# Side-chain changes in an antibody Fv directed at a nucleotidyltransferase domain

The target is a nucleotidyltransferase domain-containing protein from the TACK group of archaea.

Target sequence: MSIKYYKVSLKEVSGKLKTILEDMPEVKIAVLFGSITRRNFVRDVDVGLYMDPEPDLRKLIKVAGILEDALKIPVDVVPLSKAPPKLRLKALTKGIKLVVRDSRLFSTLLSTALSETEDMDIKLRECTSMSRTSSPLKHPSTKHPKN

Starting Fv: VH: QVQLQQSGADLVRPGASVKLSCTASGFSITEAYMHWVKQRPEQGLEWIGRIYPGAGDIKYAPKFQDKATLTADTSSNTAYLQLSSLTSEDTAVYYCGRPNFQPSWGQGTTLTVSS VL: DIVMTQSQKLMSTSVGDRVSITCKASQIVDYTLAWYQQKPGQSPKPLIYLISTRHTGVPDRFTGSGSGTDFTLTINNVQSDDLADYFCLQSKNGSLTFGAGTKLELK

Backbone model:
């Protein structure tokens, strides 16, 4: 199976995406992220979207298709409301802003992604600590992982 | 299939008002900016305004701000253009549409304002 | 307001020719530039969006080019079915403005 790469211009791709996504009023936040921000040959284009009302899978596939038709490059759409926290945080912190209809909304999405990422990191550390403290050479810990 | 069906031709008297309709199929008007455009035979195309029915967001061209009223009924998937205080300058074909990446335009409604 | 200027109102051509229709914006319009075709009694028909992207079903003899404020629609190998009005459109900031159009007619 051969993997196809596409020669890209960041300026052209971001300009085209911005133009399309600004014409979709339900798209409140859009960011361009991933390898296109660092390279001029990519396998796909990553776009983070926050939409109101919240999209179902069919809507996300439809939007991705519209973007792919315009660019002639595969587009991966990442929902900024429901994707894994680390992925959302990456998109929001390192992404190029295409559409920001409400800067308070952007800040809220960023805060939420940061908080959920930190919460996952804390739970991972508690799980690692619980593993060590349940060693048979120690008395049982009365502390349990948080729910 | 995306389609926009506009109301039929209308003949009205000066000073009256008229309400033109544009019914969408194949998409919800709550997902789009719906635009209205005026065309007179020798004058080309003029933008009237657009409405985003999902949030009630409306923008008018300055020339039409006191002439046109854009509304929508999401339950019937229909956008409306109301024109008031009609004069002979309002005689034109009126189009509703989505002009950009997935363009769809209605067939046009001919409005004749005649004394 | 962004003004779109098509300096030629009328162009005469022959079947098989190459013609170029120009459009100049008074301000930078980014990728919001589109081209439309219109025949008498018909709705505007979309040809090109995002400066250079053909809409589905548009023959590849239609090409769009340009950047900044200067844009061109080129029709290669003109056919009799291509005789129509052609106008540009910009949609920056959600407002539309149209060029006045260029009529393409047979010599």
């Amino acid at each position: 199976m051969s993997i196809k790469y596409y020669k890209v211009s960041l300026k052209e791709v971001s300009g085209k995406l911005k133009t399309i996504l600004e014409d979709m009023p339900e798209v409140k936040i859009a960011v361009l992220f991933g390898s296109i921000t660092r390279r001029n040959f990519v396998r796909d284009v990553d776009v983070g979207l926050y939409m109101d009302p919240e999209p179902d899978l069919r809507k996300l596939i439809k939007v991705a298709g519209i973007l792919e038709d315009a660019l002639k490059i595969p587009v991966d759409v990442v929902p900024l409301s429901k994707a894994p926290p680390k992925l959302r945080l990456k998109a929001l912190t390192k992404g190029i802003k295409l559409v920001v209809r409400d800067s308070r909304l952007f800040s809220t999405l960023l805060s939420t992604a940061l908080s959920e990422t930190e919460d996952m990191d804390i739970k991972l550390r508690e799980c690692t600590s619980m593993s060590r403290t349940s060693s048979p050479l120690k008395h049982p810990s009365t502390k349990h992982p948080k729910n | 299939q995306v389609q926009l069906q506009q109301s039929g031709a209308d003949l009205v008297r000066p000073g009256a008002s008229v309400k033109l309709s544009c019914t969408a199929s194949g998409f919800s008007i709550t997902e789009a900016y719906m635009h209205w455009v005026k065309q007179r035979p020798e004058q080309g195309l003029e933008w009237i305004g657009r409405i985003y029915p999902g949030a009630g967001d409306i923008k008018y061209a300055p020339k039409f701000q006191d002439k046109a009223t854009l509304t929508a009924d999401t339950s019937s998937n229909t956008a409306y253009l109301q024109l008031s205080s009609l004069t002979s300058e309002d005689t034109a074909v009126y189009y509703c549409g989505r002009p950009n990446f997935q363009p769809s335009w209605g067939q046009g409604t001919t409005l004749t304002v005649s004394s | 307001d962004i003004v779109m200027t098509q300096s030629q109102k009328l162009m005469s051509t022959s079947v098989g020719d190459r013609v170029s229709i120009t459009c100049k914006a008074s301000q930078i319009v980014d990728y919001t530039l589109a081209w439309y075709q219109q025949k008498p009694g018909q709705s505007p028909k979309p040809l090109i969006y995002l400066i250079s992207t053909r809409h589905t079903g548009v023959p590849d003899r239609f090409t769009g080019s340009g950047s900044g404020t200067d844009f061109t629609l080129t029709i290669n190998n003109v056919q009799s079915d291509d005789l129509a009005d052609y106008f540009c459109l910009q949609s920056k900031n959600g407002s539309l403005t149209f060029g006045a159009g260029t009529k393409l007619e047979l010599k």

The site comprises helical surfaces spanning target Lys11 to Asp23 and Lys59 to Ala70, together with neighboring residues including Pro25, Glu26, Asp52, Pro53 and Arg101 in loops. All structures and binding effects described here are computed, not measured. Residues are numbered sequentially along each chain, and each mutant is made from, and compared with, the current lead.

## 1. Heavy-chain Glu31

With heavy-chain glutamate 31 changed to lysine, predicted affinity goes down. In CDR-H1, the glutamate forms a salt bridge with target Lys59, whereas the lysine only grazes target Pro25, Glu26 and Pro53. Reversing the charge removes a complementary pairing, which probably accounts for the loss. The starting design remains the current lead.

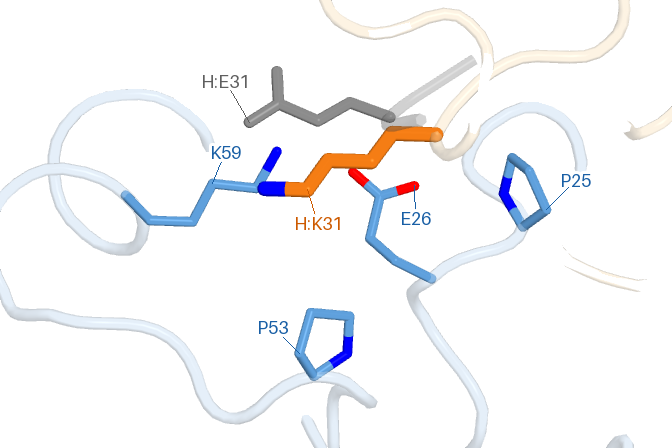
Heavy-chain glutamate 31 (gray) to lysine (orange), with target Pro25, Glu26, Pro53 and Lys59 in blue. Each close-up shows one of several predicted models, with close polar atoms joined by dashes; only those that persist from model to model count as bonds in the text.

## 2. Heavy-chain Ala32

The binder with heavy-chain alanine 32 changed to valine is predicted to outbind the current lead. Either side chain makes only marginal contact with target Pro25. The adjacent heavy-chain Glu31 now packs against target Glu26, although this brings like charges together. These contacts do not clearly explain the gain. Val32 is carried forward.

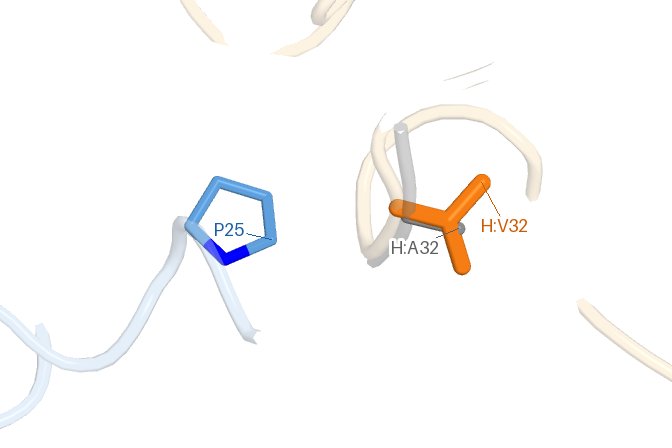
Heavy-chain alanine 32 to valine, beside target Pro25.

## 3. Light-chain Leu50

Changing light-chain leucine 50 to phenylalanine probably makes binding much looser. Both residues pack from CDR-L2 against target Lys16, Thr19 and Ile20. Elsewhere, heavy-chain Glu31 leaves target Lys59 and Glu26 for a salt bridge with Lys62, and heavy-chain Phe101 gains contact with target Ala70. These shifts suggest that the larger, rigid ring fits only by displacing the Fv. Leu50 stays.

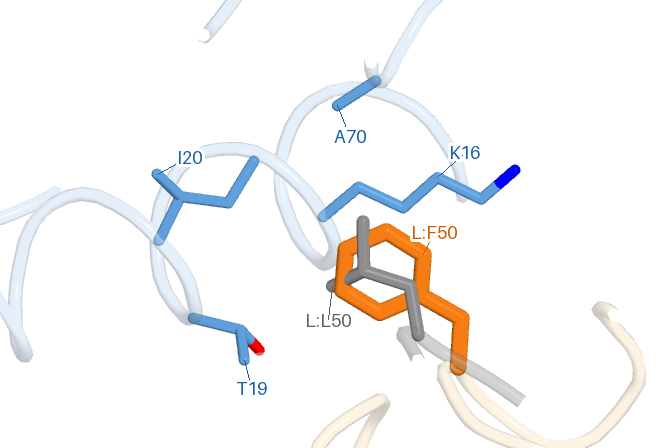
Light-chain leucine 50 to phenylalanine, with target Lys16, Thr19, Ile20 and Ala70.

## 4. Light-chain Leu50

In the model, changing light-chain leucine 50 to lysine appears highly detrimental to binding. The mutant cannot be placed reliably on the target, so its contacts are unknown. A positive charge would plausibly be unwelcome where leucine lies against hydrophobic target Ile20 and the likewise positive Lys16. The change is discarded.

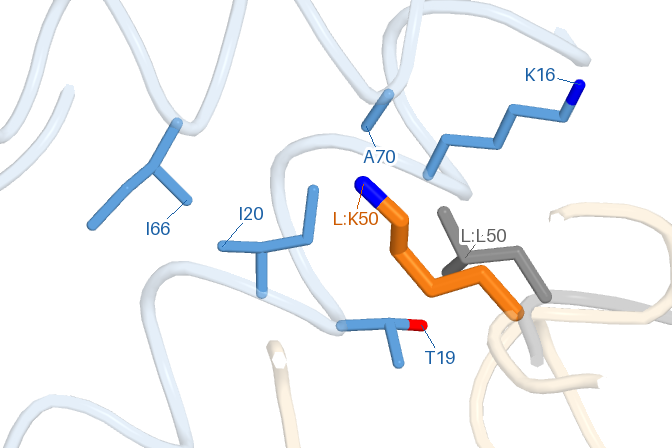
Light-chain leucine 50 to lysine, superimposed on the earlier pose, with target Lys16, Thr19, Ile20, Ile66 and Ala70.

## 5. Heavy-chain Tyr33 and Tyr52

Carrying heavy-chain tyrosine 33 to leucine and tyrosine 52 to arginine, the binder is impaired in predicted binding. Tyr33 packs against target Asp23 and Pro25 and hydrogen-bonds to target Arg101; leucine retains only a faint contact with Asp23. Arg52, in CDR-H2, still rests on Pro25. New hydrogen bonds from light-chain Ser52 and Thr53 to target Lys16 apparently do not compensate. Losing Tyr33 is a plausible cause, but the changes are not separated. Neither is kept.

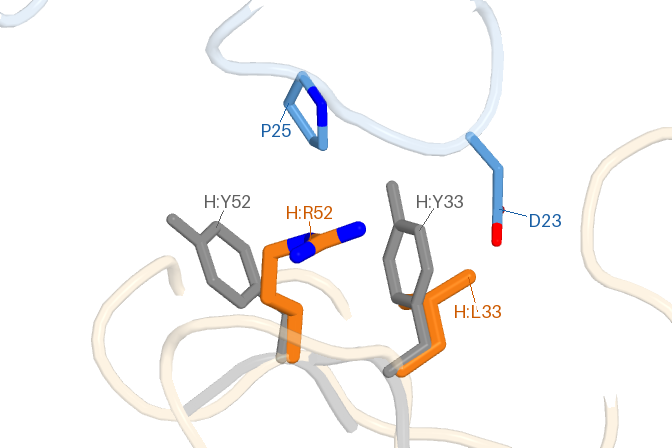
Heavy-chain tyrosine 33 to leucine and tyrosine 52 to arginine, with the old binder overlaid on the new pose near target Asp23 and Pro25.

## 6. Heavy-chain Tyr33 and Asn100

With heavy-chain tyrosine 33 changed to asparagine and asparagine 100 to tryptophan, computed affinity falls sharply. Asn33 hydrogen-bonds to target Asp23 but no longer engages target Pro25 or Arg101. In CDR-H3, Trp100 packs against target Thr19 and Asp23, without the hydrogen bond that Asn100 makes to Asp23. The lost ring at position 33, the added bulk at 100, or both may be responsible. The current lead stands.

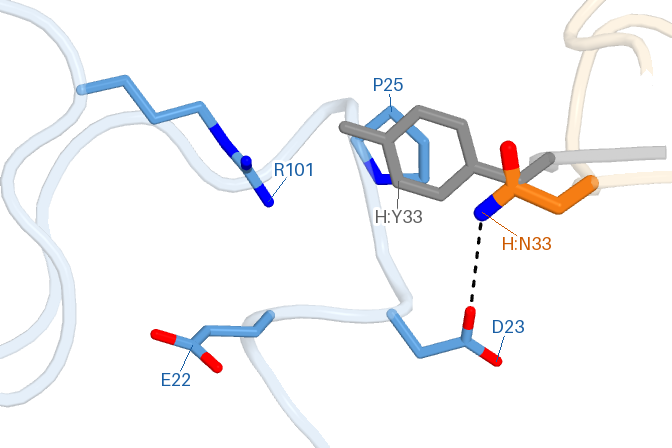
Heavy-chain tyrosine 33 to asparagine, with target Glu22, Asp23, Pro25 and Arg101.

## 7. Light-chain Thr53

The binder with light-chain threonine 53 changed to serine is expected to match the current lead. This CDR-L2 threonine just brushes target Lys16 and Ala70, and serine brushes only Ala70. The missing methyl group seems to contribute little at this edge of the interface. Thr53 is retained.

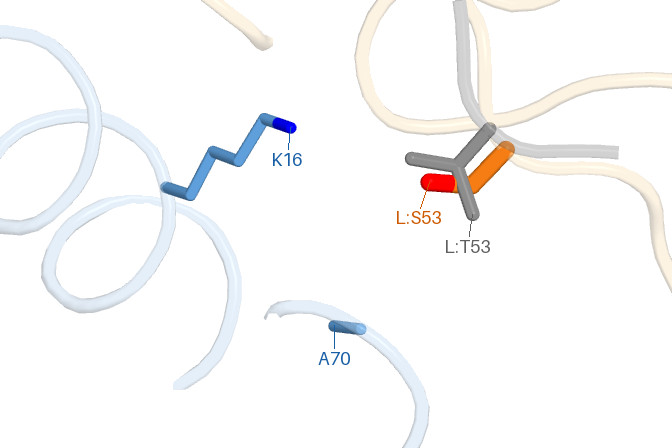
Light-chain threonine 53 to serine, near target Lys16 and Ala70.

## 8. Light-chain Tyr31

Changing light-chain tyrosine 31 to asparagine probably loosens binding considerably. The CDR-L1 tyrosine lies across target Glu12, Gly15 and Lys16, where glycine leaves the helix surface open to a flat ring. Asparagine instead hydrogen-bonds to the Gly15 backbone and contacts target Thr19, while heavy-chain Tyr33 loses its bond to target Arg101. A small polar group seems a poor substitute for broad aromatic packing. Tyr31 stays.

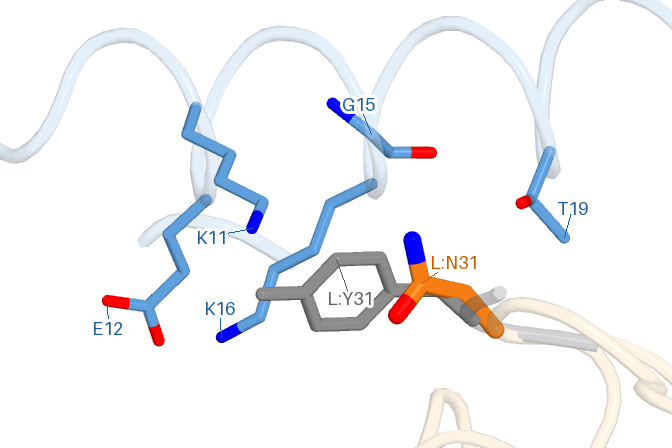
Light-chain tyrosine 31 to asparagine, with target Lys11, Glu12, Gly15, Lys16 and Thr19.

## 9. Light-chain Tyr31

Changing light-chain tyrosine 31 to tryptophan appears inconsequential for predicted binding. The indole preserves packing on target Glu12, Gly15 and Lys16 and extends to Thr19. Set beside the asparagine mutant, this suggests that an aromatic face matters more than the tyrosine hydroxyl, and that a larger ring adds little. The current lead is unchanged.

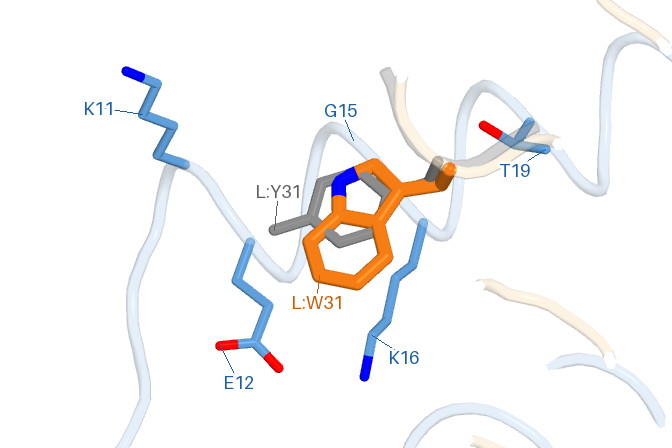
Light-chain tyrosine 31 to tryptophan, with target Lys11, Glu12, Gly15, Lys16 and Thr19.

## 10. Heavy-chain Asn100

Carrying heavy-chain asparagine 100 to valine, the binder is essentially unchanged in modelled binding. Valine still packs against target Asp23 but cannot hydrogen-bond through its side chain. The asparagine's bond therefore seems to offer little net benefit, perhaps because water can satisfy the aspartate equally well. Asn100 is retained.

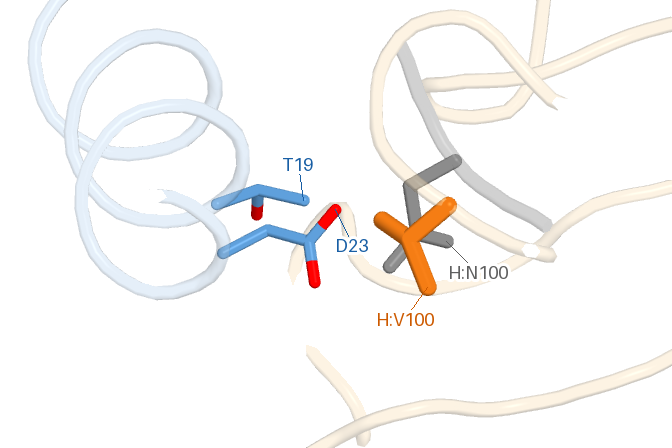
Heavy-chain asparagine 100 to valine, near target Thr19 and Asp23.

## 11. Heavy-chain Tyr52 and light-chain Tyr49

With heavy-chain tyrosine 52 changed to threonine and light-chain tyrosine 49 to alanine, predicted affinity holds steady. Thr52 maintains the contact with target Pro25, whereas framework Ala49 gives up the tyrosine's packing on target Ala70. Heavy-chain Phe101 picks up Ala70 while leaving target Asp23. Neither ring seems essential, although opposing effects could cancel. The pair is not adopted.

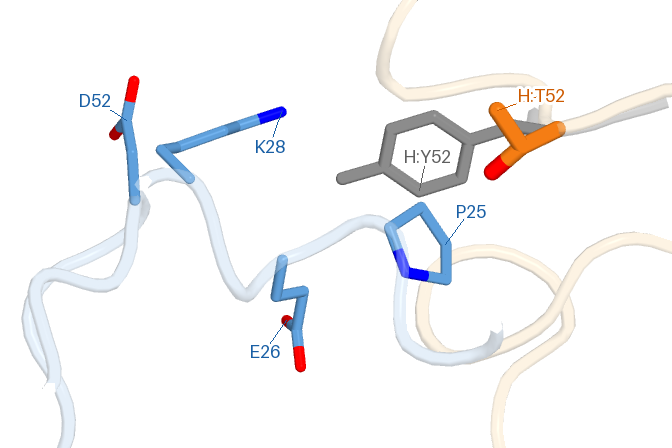
Heavy-chain tyrosine 52 to threonine, with target Pro25, Glu26, Lys28 and Asp52.

## 12. Light-chain Tyr49

The binder with light-chain tyrosine 49 changed to aspartate is predicted to underperform the current lead. Contact with target Ala70 disappears, as does the salt bridge from heavy-chain Glu31 to target Lys59. Since alanine also loses the Ala70 contact and is tolerated in the preceding pair, the negative charge may be the difficulty, facing a nonpolar residue next to target Asp69. Tyr49 stays.

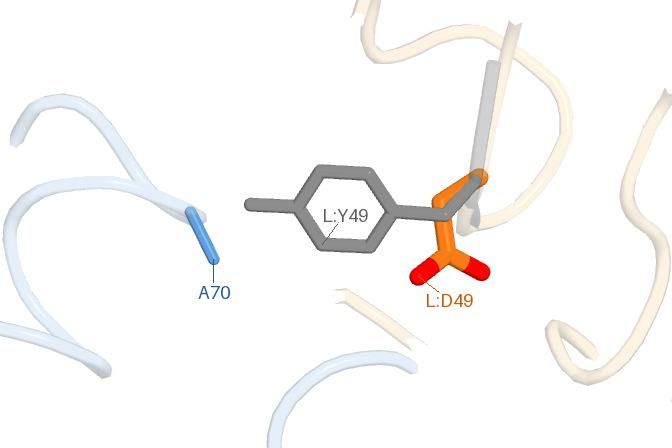
Light-chain tyrosine 49 to aspartate, beside target Ala70.

## 13. Heavy-chain Val32

Changing heavy-chain valine 32 to asparagine probably leaves binding indistinguishable from that of the current lead. The slight contact with target Pro25 vanishes. Heavy-chain Tyr52 and Gln102 gain hydrogen bonds to target Glu26 and Asp69, respectively, while heavy-chain Tyr33 loses its bond to target Arg101. Position 32 may act indirectly through loop shape, with no strict need for a hydrophobic residue. Val32 remains.

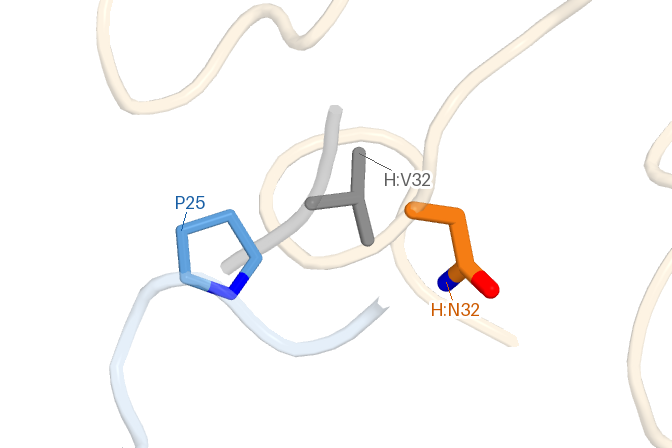
Heavy-chain valine 32 to asparagine, beside target Pro25.

## 14. Heavy-chain Phe101 and light-chain Tyr31

Changing heavy-chain phenylalanine 101 to tyrosine and light-chain tyrosine 31 to glutamate appears severely detrimental to predicted binding. No dependable pose emerges. In the current lead, Phe101 of CDR-H3 sits against target Ile20, Asp23, Met24 and Ile66, a largely nonpolar patch that might resist a hydroxyl. Glutamate would remove the light-chain ring and put a negative charge near target Glu12. Either change could be responsible, and both are dropped.

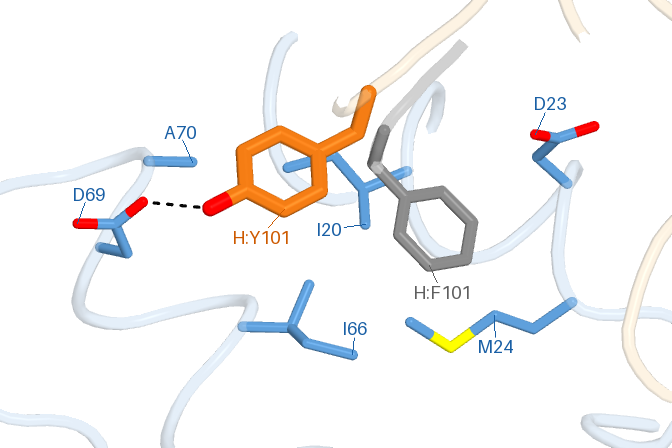
Heavy-chain phenylalanine 101 to tyrosine, with target Ile20, Asp23, Met24, Ile66, Asp69 and Ala70.

## 15. Heavy-chain Gly54 and Phe101

Carrying heavy-chain glycine 54 to arginine and phenylalanine 101 to alanine, the binder is improved in predicted binding. The CDR-H2 glycine has no stable target contact, whereas arginine forms a salt bridge with target Asp52 and packs against Pro53. Ala101 keeps target Ile20 but relinquishes Asp23, Met24 and Ile66. The new charge pair may outweigh the lost packing, or the smaller residue may ease the fit; neither change is tested alone. Both enter the current lead.

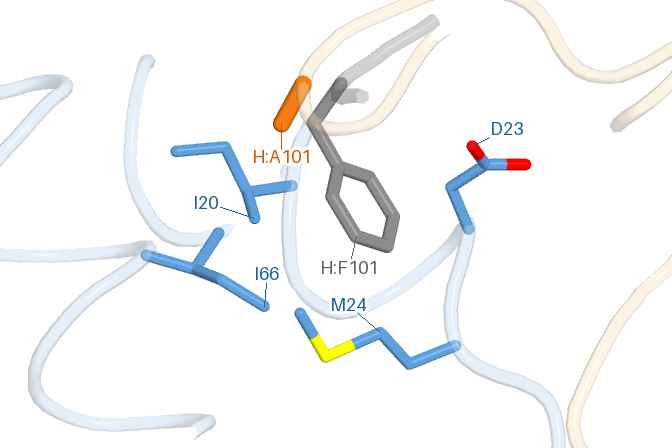
Heavy-chain phenylalanine 101 to alanine, with target Ile20, Asp23, Met24 and Ile66.

## 16. Heavy-chain Pro99 and Gln102

With heavy-chain proline 99 changed to methionine and glutamine 102 to arginine, computed affinity stays about level. Position 99 remains at the fringe of target Asp23. Arg102 preserves packing on target Ile66 and adds a salt bridge with Asp69, but heavy-chain Ala101 loses target Ile20. Gain and loss may offset each other within CDR-H3. Neither change is kept.

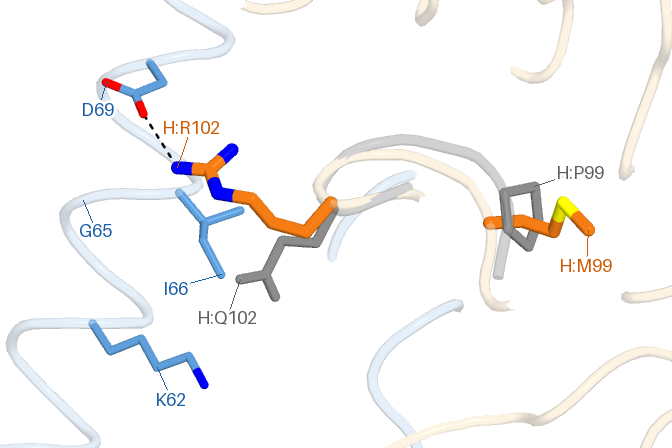
Heavy-chain proline 99 to methionine and glutamine 102 to arginine, with target Lys62, Gly65, Ile66 and Asp69.

## Final design and interface preferences

The best design is mutant 15, which combines heavy-chain alanine 32 to valine, glycine 54 to arginine and phenylalanine 101 to alanine. It has a confidently modelled interface and is predicted to bind far better than the starting Fv.

Final Fv: VH: QVQLQQSGADLVRPGASVKLSCTASGFSITEVYMHWVKQRPEQGLEWIGRIYPRAGDIKYAPKFQDKATLTADTSSNTAYLQLSSLTSEDTAVYYCGRPNAQPSWGQGTTLTVSS VL: DIVMTQSQKLMSTSVGDRVSITCKASQIVDYTLAWYQQKPGQSPKPLIYLISTRHTGVPDRFTGSGSGTDFTLTINNVQSDDLADYFCLQSKNGSLTFGAGTKLELK

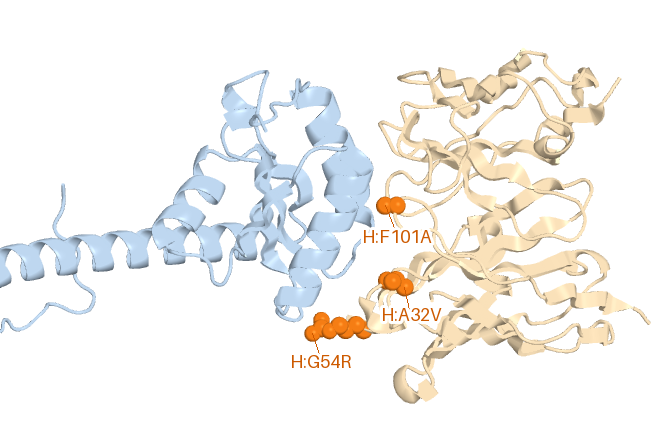
The final complex, with the target in pale blue, the binder in pale orange and side chains that differ from the start as orange spheres.

On the light chain, the predictions favor tyrosine or tryptophan at position 31, over target Gly15, and leucine at 50, against target Lys16, Thr19 and Ile20. On the heavy chain, they favor glutamate at 31 facing target Lys59, valine or asparagine at 32, and arginine at 54 reaching target Asp52, in combination with alanine at 101. Heavy-chain Tyr33, over target Asp23 and Pro25, also looks worth keeping, although it is replaced only in double mutants. Heavy-chain positions 52 and 100 and light-chain position 53 appear to tolerate small neutral substitutes.

The predictions disfavor lysine at heavy-chain 31, asparagine at light-chain 31, aspartate at light-chain 49, and phenylalanine or lysine at light-chain 50. Overall, they favor closely fitted packing on the target's first helix, supported by complementary charges at the rim, with no assurance that an extra hydrogen bond or salt bridge helps when packing is lost to make it.